Scientist: What are the sequences?

Colleague: The target is a DinB family protein from Chitinophagales, possibly one domain of it: MQVKTNAGYIFDQLSFLLQSLTDEQYHWSCEEFYGASIGKHYRHIIEFFQCVSVADQTGTICYDNRPRDERIEKIRSFALQALSDLQTELSEIDDSKILTMIGDISAGNNSEGSVMSTSLFREFHYAIEHAIHHMAILKMGIRHAFPDILIPDEFGVAPSTVRFRRFIELAS

The starting design is a 67-residue minibinder: HRRRRREREQRIREEVSRFLRRERLYRAFLDDGDFSPPEIALFAIAYLENNGGDEEDLRRFRALLRQ

The two are predicted to dock like this:
Amino acid sequence: MQVKTNAGYIFDQLSFLLQSLTDEQYHWSCEEFYGASIGKHYRHIIEFFQCVSVADQTGTICYDNRPRDERIEKIRSFALQALSDLQTELSEIDDSKILTMIGDISAGNNSEGSVMSTSLFREFHYAIEHAIHHMAILKMGIRHAFPDILIPDEFGVAPSTVRFRRFIELAS
Amino acid sequence: HRRRRREREQRIREEVSRFLRRERLYRAFLDDGDFSPPEIALFAIAYLENNGGDEEDLRRFRALLRQ
Repeated sequence: MQVKTNAGYIFDQLSFLLQSLTDEQYHWSCEEFYGASIGKHYRHIIEFFQCVSVADQTGTICYDNRPRDERIEKIRSFALQALSDLQTELSEIDDSKILTMIGDISAGNNSEGSVMSTSLFREFHYAIEHAIHHMAILKMGIRHAFPDILIPDEFGVAPSTVRFRRFIELAS
Repeated sequence: HRRRRREREQRIREEVSRFLRRERLYRAFLDDGDFSPPEIALFAIAYLENNGGDEEDLRRFRALLRQ
């Protein structure tokens, strides 16, 4: 499935950038991110994919219940391990599986008003799009705050857009 | 001064929310209190820049951040 190939490409880019940072750069509260850290963006990316991975086993997905784990946000090596684990876990999922999506409100015993149907494929695709948007933020801010870190132009660009740009370049 | 800041933050939330709905991105960047209004506006700018978006939208969001 093309979605797994696209995810692998995204994880390779995220891992490469993460290895290029110092621990201090990773958790530094950055003016270019209006007080957020690089780690805050990585935690959002990682935890959304973790929701997809868990949903493969449970049949249920709820992004609002993600743990907001400060270790992912603060500790660069912990985030790198989490990306490695996700790459393995997501390569093995059954992306045809139908899921129950729990909405932004979960109250007591009454969950009927917040339940809807989705698929693992749809949520996996959504998590990739979510990651690409955070990566675009990271590219813009890191180039300004830490210009010595080299970030390729294709970082945070959808793989289909990268292929199109290469086609245009070869045809000119 | 405090009133102006609250009004600025409310404008940012309204403009970004409208943008996210228009672009069908509201699920990608749900506002669960994790990001401040300026951080949400930065998301919109990064998206527009990365996708060759409307220059008027870019100028609007950049202006909101500069206040």

Scientist: What is the site like?

Colleague: The target's helices present histidines, including His41, His44, His133 and His134, alongside hydrophobic Ile137 and Met140 and basic Lys40 and Arg43. Loops add aromatic, charged and backbone groups. Every structure and outcome here is computed, and none is measured in an assay. The starting binder, our first working design, has no reliable predicted placement.

Scientist: What does Asn50Gln do in the binder's third helix?

Colleague: The mutant ranks about the same, so the replacement is not kept. The amide reaches one carbon farther, but the binder's placement remains uncertain.

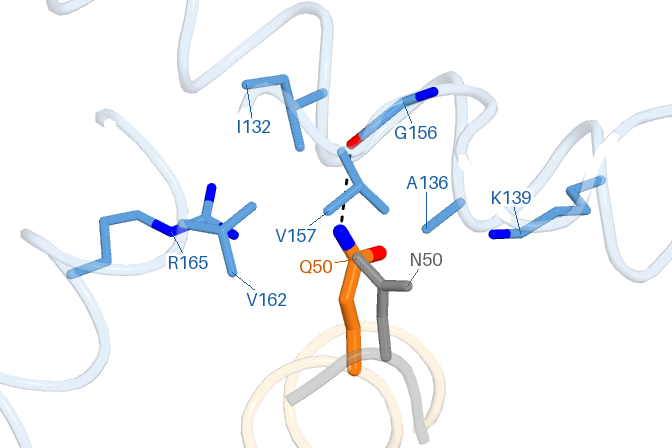
Asn50Gln, with the old side chain gray, the new one orange, and target residues, including Ala136, Lys139 and Gly156, blue. These views use one predicted model apiece and draw its polar contacts as dashes; the text goes by what most predictions agree on, which may be fewer bonds.

Scientist: And Ile45Leu with Leu65Ala, in the third and fourth helices?

Colleague: The pair is predicted to be harmless, but is not adopted. Neither new side chain makes a consistent target contact.

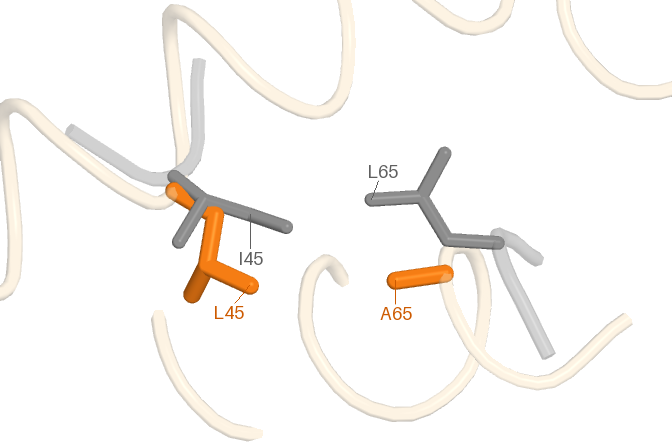
Ile45Leu and Leu65Ala, with the old binder overlaid on the new pose and no target residue near enough to draw.

Scientist: What about Phe35Tyr in the loop before the third helix, plus Leu42Tyr within that helix?

Colleague: This mutant ranks lower and is dropped. Both replacements put hydroxyls at hydrophobic positions, but without a dependable pose the cause is unclear.

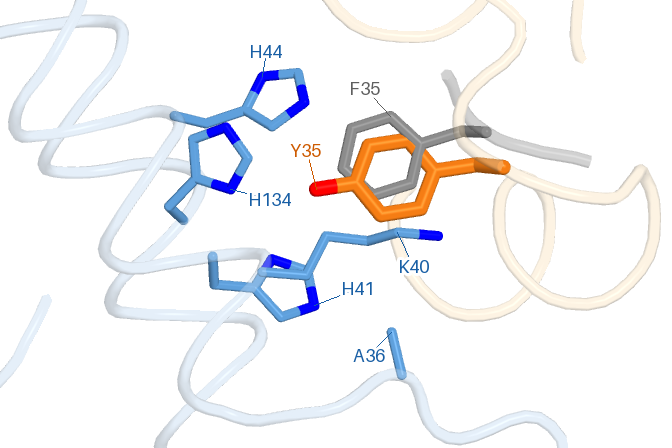
Phe35Tyr beside target Lys40, His41, His44 and His134.

Scientist: Asp34Trp and Glu39Val, in the same loop and helix?

Colleague: Together they are predicted to be harmful. Two acids become hydrophobic, but neither design docks convincingly, so contacts offer no explanation.

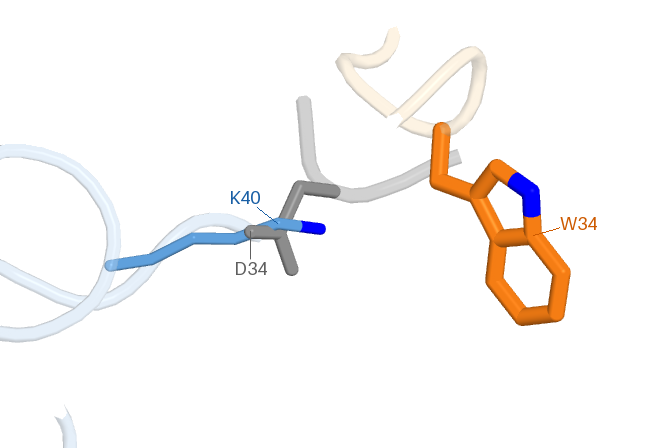
Asp34Trp near target Lys40, with the old binder overlaid on the new pose.

Scientist: How does Phe29Ile, in the second helix, fare with Leu65Ala?

Colleague: The ranking is essentially unchanged, and the working design stays. Binder Ile29 finds no regular partner. Binder Ala65 hydrogen-bonds to target Tyr34 through its backbone, which requires no particular side chain.

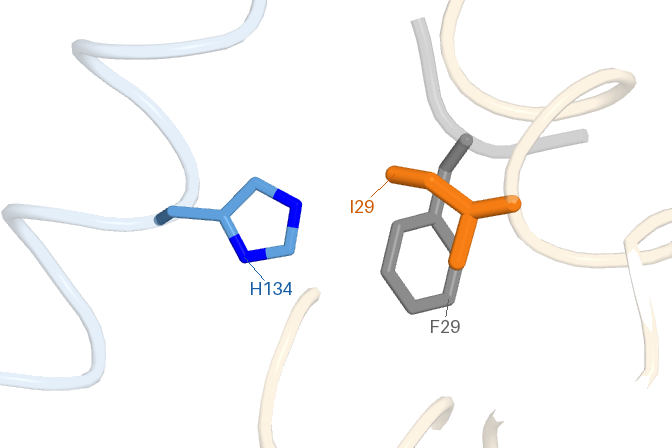
Phe29Ile near target His134.

Scientist: And Tyr47Asn, in the third helix?

Colleague: It ranks about level and is left behind. The smaller, polar asparagine rests against target His133 and hydrogen-bonds to its backbone, without evident benefit.

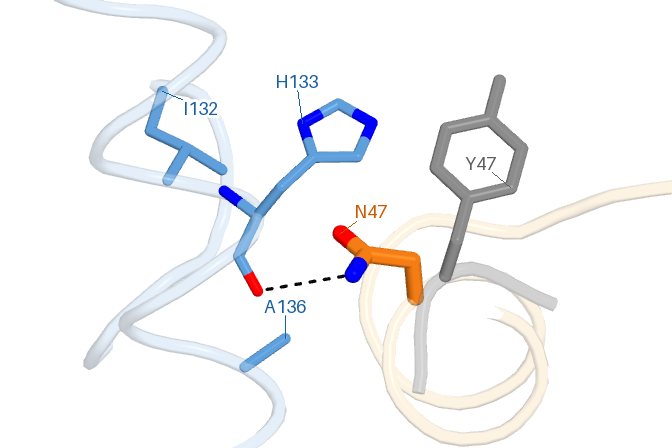
Tyr47Asn with target Ile132, His133 and Ala136.

Scientist: What about Tyr47Leu, with Ala28Ser in the second helix?

Colleague: They are predicted to be neutral, so the starting sequence remains the working design. Removing a ring and adding a small polar side chain leaves the docking unresolved.

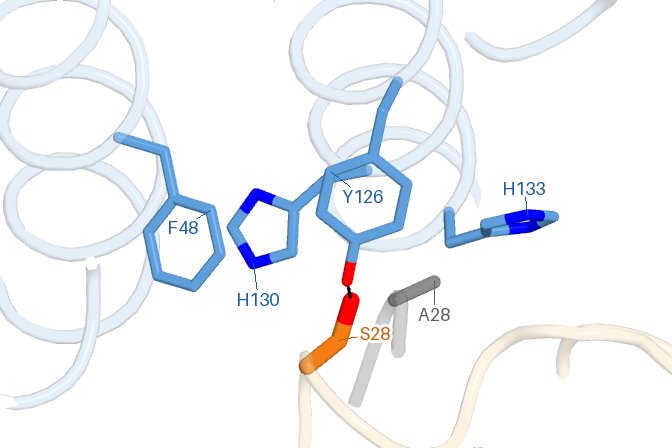
Ala28Ser with target Phe48, Tyr126, His130 and His133.

Scientist: What do Phe29Trp and Asp34Glu do?

Colleague: This mutant ranks far higher and becomes the working design, now with a defined pose. Binder Trp29 lies against target His133, His134 and Ile137 and hydrogen-bonds to His130 and His134. Its indole offers a broader surface than phenylalanine, plus a hydrogen-bond donor.

Binder Glu34 forms salt bridges with target Lys40 and Arg43, bonds to Lys40 through its backbone, and both touches and hydrogen-bonds to His44. Its extra carbon plausibly brings the acid within reach. The replacements arrive together, so neither gets sole credit.

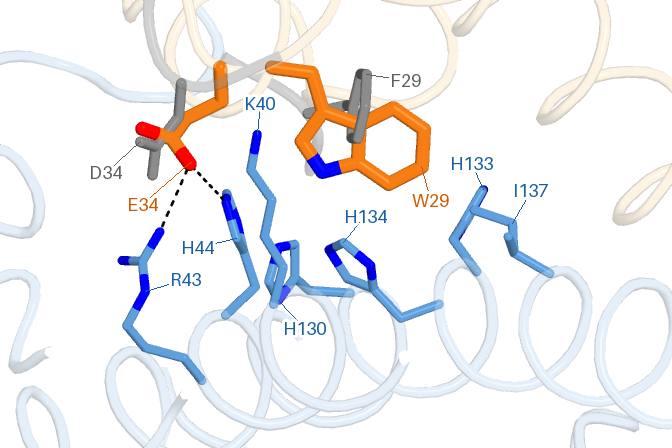
Phe29Trp and Asp34Glu with target Lys40, Arg43, His44, His130, His133, His134 and Ile137.

Scientist: And Arg27Ala, in the second helix, with Glu39Met?

Colleague: They are predicted to be very harmful. Binder Arg27 pairs with target Asp64 and leans on Ile105, whereas alanine only grazes Ile105 and Tyr126. Methionine keeps the glutamate's contact with target Tyr34 and adds Phe33, His41 and Ile137, while binder Trp29 loses target His133. The lost interactions may outweigh the added packing, though either replacement could be responsible.

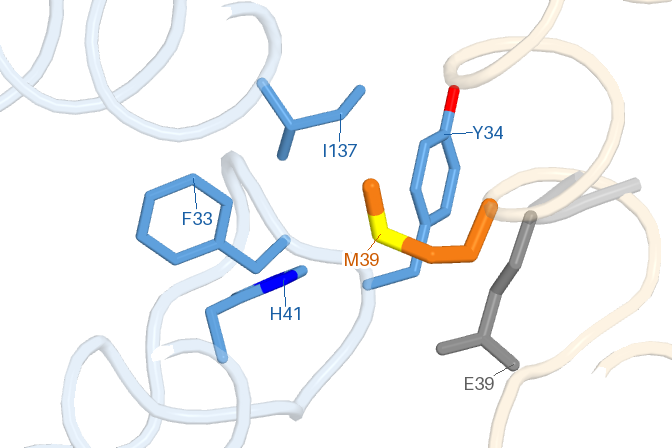
Glu39Met among target Phe33, Tyr34, His41 and Ile137.

Scientist: How about Glu34Ser, with Asn51Gln in the third helix?

Colleague: The mutant ranks far lower and loses its defined placement. Serine cannot reproduce glutamate's salt bridges, and the longer glutamine may disrupt binder Asn51's hydrogen bonds to the backbone of target Gly156 and Ala158. Their effects cannot be separated.

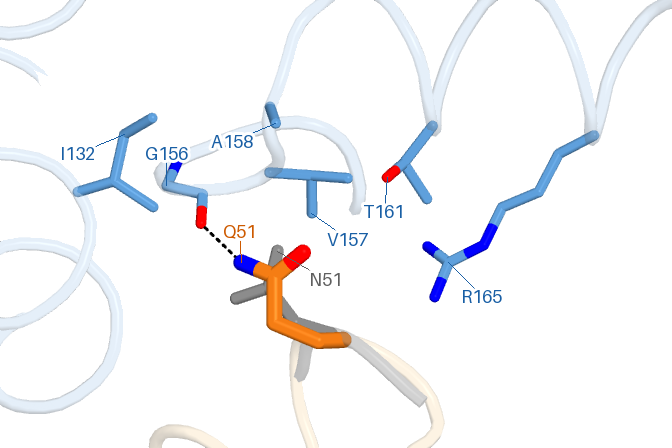
Asn51Gln near target Gly156, Val157 and Ala158.

Scientist: What happens with Trp29Thr?

Colleague: It is predicted to be very harmful, and no reliable pose survives. Threonine is probably too small to span the target's histidines and Ile137. This single replacement shows that the working design depends on Trp29, which stays.

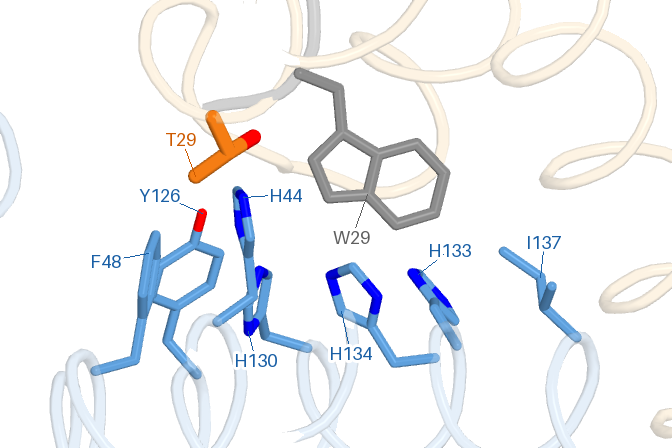
Trp29Thr with target His130, His133, His134 and Ile137.

Scientist: And Phe43Tyr, in the third helix?

Colleague: It is predicted to be very helpful, and joins Trp29 and Glu34 in the working design. The ring still sits against target His41 and Ile137, and the new hydroxyl hydrogen-bonds to His41. Adding a bond while preserving packing probably explains the gain. Elsewhere, binder Tyr26 and Arg27 pick up target Gly108 and Ser111 respectively, while binder Ala46 leaves Ile137.

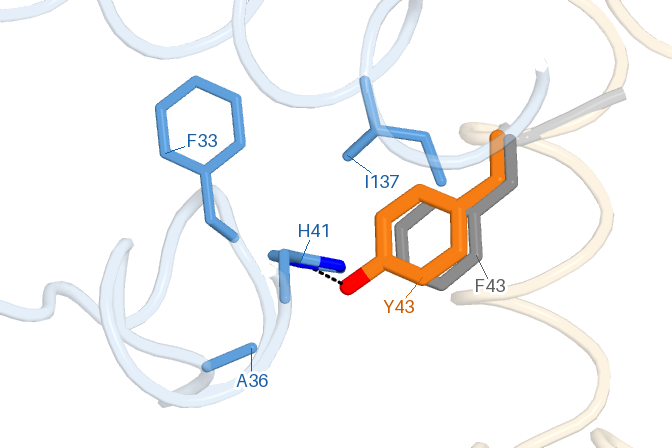
Phe43Tyr with target Phe33, Ala36, His41 and Ile137.

Scientist: What about Arg13Leu, in the first helix?

Colleague: It ranks far lower and is discarded. Neither side chain consistently touches the target, so local contacts do not explain this. Farther away, binder Arg27 loses its bridge to target Asp64 and binder Asp31 nears the like-charged target Asp104, although other contacts form. The effect may be indirect.

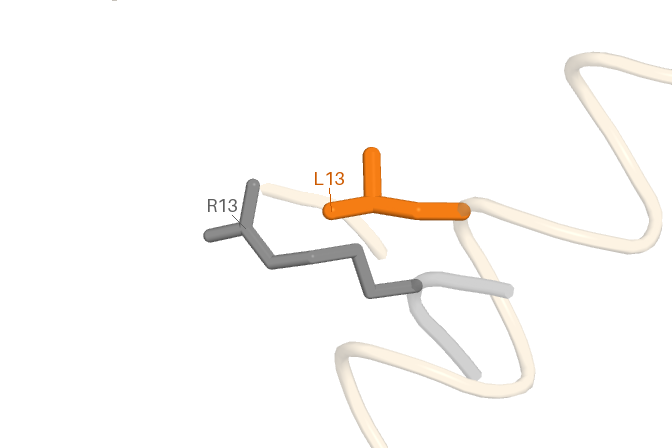
Arg13Leu, with no target residue close enough to show.

Scientist: And Arg21Glu, also in the first helix, with Tyr47Arg?

Colleague: The pair is predicted to be very harmful. Binder Arg21 touches target Gly108 and bonds to its backbone, a contact lost with glutamate, perhaps because its side chain cannot donate that bond. Binder Arg47 still meets target His133, as tyrosine does, but the pose shifts and binder Glu23 loses that histidine. New salt bridges elsewhere apparently do not compensate.

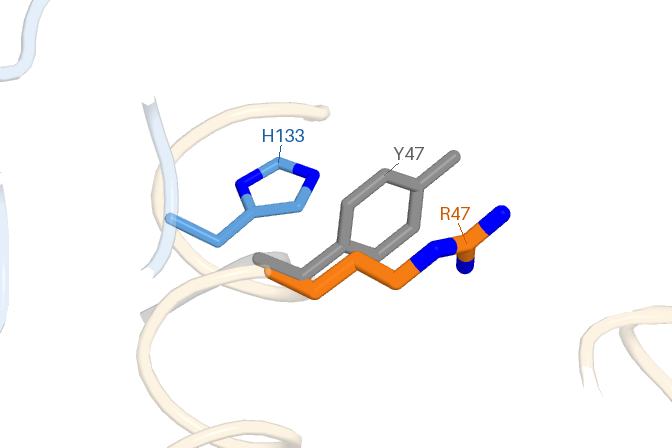
Tyr47Arg beside target His133, with the old binder overlaid on the new pose.

Scientist: What does Asn50Gln do now, combined with Asn51His?

Colleague: This mutant ranks far lower, with no trustworthy pose. In the working design, binder Asn50 contacts target Ala136 and Lys139, hydrogen-bonding to Lys139 and the backbone of Phe155 and Gly156. Binder Asn51 holds the same loop. Larger side chains may spoil this geometry. Asn50Gln's earlier neutrality, in a binder without a settled pose, does not clear it here.

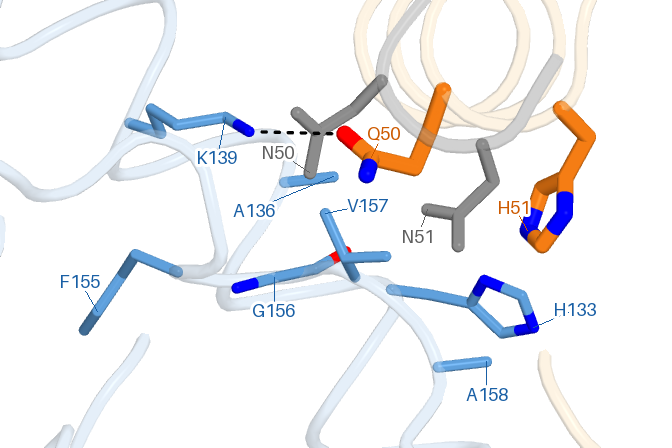
Asn50Gln and Asn51His with target Ala136, Lys139, Phe155, Gly156 and Ala158.

Scientist: How do Ser17Ala, in the first helix, and Ala28Pro fare?

Colleague: They rank far lower. Binder position 17 has no lasting target contact either way. Binder Ala28 nestles against target Phe48 and Ile105, whereas proline meets Asp104 and Ile105 in a shifted pose. Proline lacks a backbone NH and may distort the second helix, though it is not tested alone.

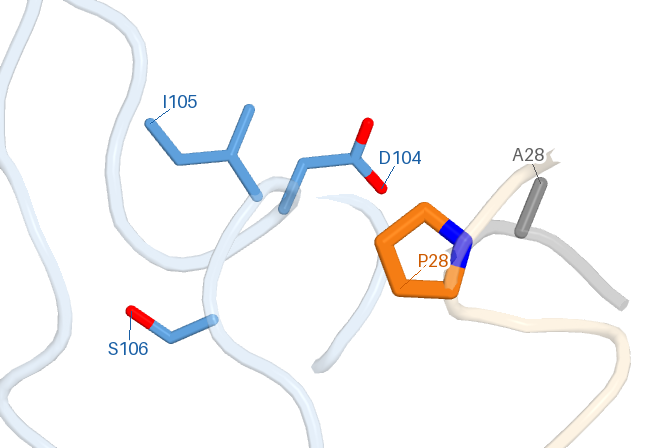
Ala28Pro near target Asp104, Ile105 and Ser106, with the old binder overlaid on the new pose.

Scientist: And Leu25Ile with Asp31Arg, both in the second helix?

Colleague: The mutant ranks lower and is not kept. Isoleucine retains leucine's contacts with target His130 and His133, adding Tyr126 and Glu129. Binder Asp31 only brushes target Asn110, while arginine bridges to target Asp64. However, binder Glu23 loses target His133, and binder Arg24 loses its backbone bond to target Tyr126. Those losses may outweigh the gains.

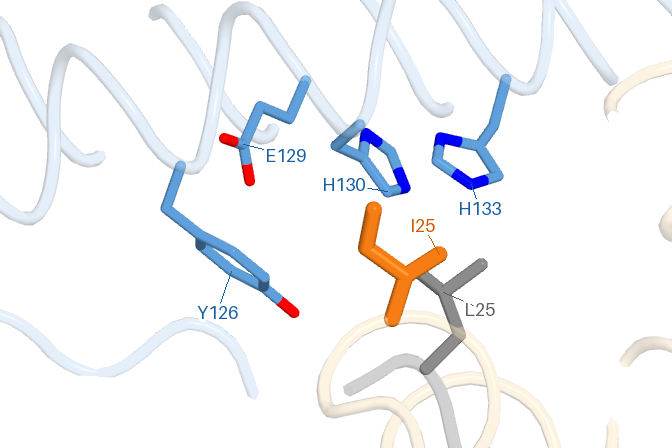
Leu25Ile with target Tyr126, Glu129, His130 and His133.

Scientist: Which design comes out best overall?

Colleague: The one carrying Phe29Trp, Asp34Glu and Phe43Tyr, which ranks far higher than the start and has a confidently predicted interface: HRRRRREREQRIREEVSRFLRRERLYRAWLDDGEFSPPEIALYAIAYLENNGGDEEDLRRFRALLRQ

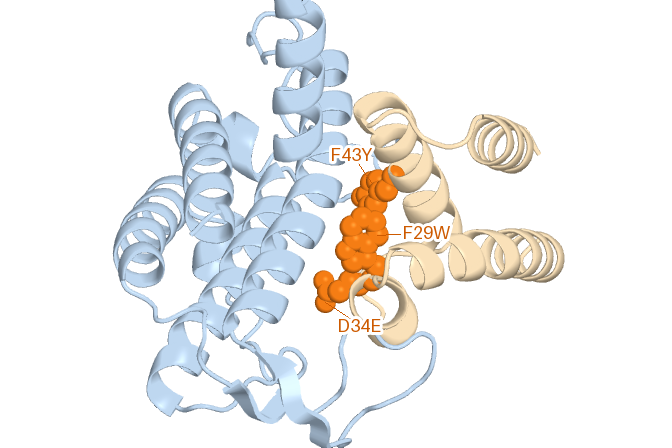
The final complex, with the target pale blue, the binder pale orange, and side chains that differ from the start as orange spheres.

Scientist: So what does this target want from a binder?

Colleague: The predictions favor aromatics that both pack and hydrogen-bond among the target's histidines: binder Trp29 at His134 and binder Tyr43 at His41, both touching target Ile137. They also favor glutamate at binder position 34, facing the target's Lys40, Arg43, His44 and Arg68.

Paired replacements suggest, less firmly, keeping the binder's Arg21 and Arg27 for the target's loops, small Ala28 against a hydrophobic patch, and short amides at 50 and 51 for backbone hydrogen bonds. Binder Arg13 is preferred to leucine even without a direct contact. The predictions argue against shrinking Trp29, putting proline in the second helix, or gaining new contacts at the expense of established polar ones.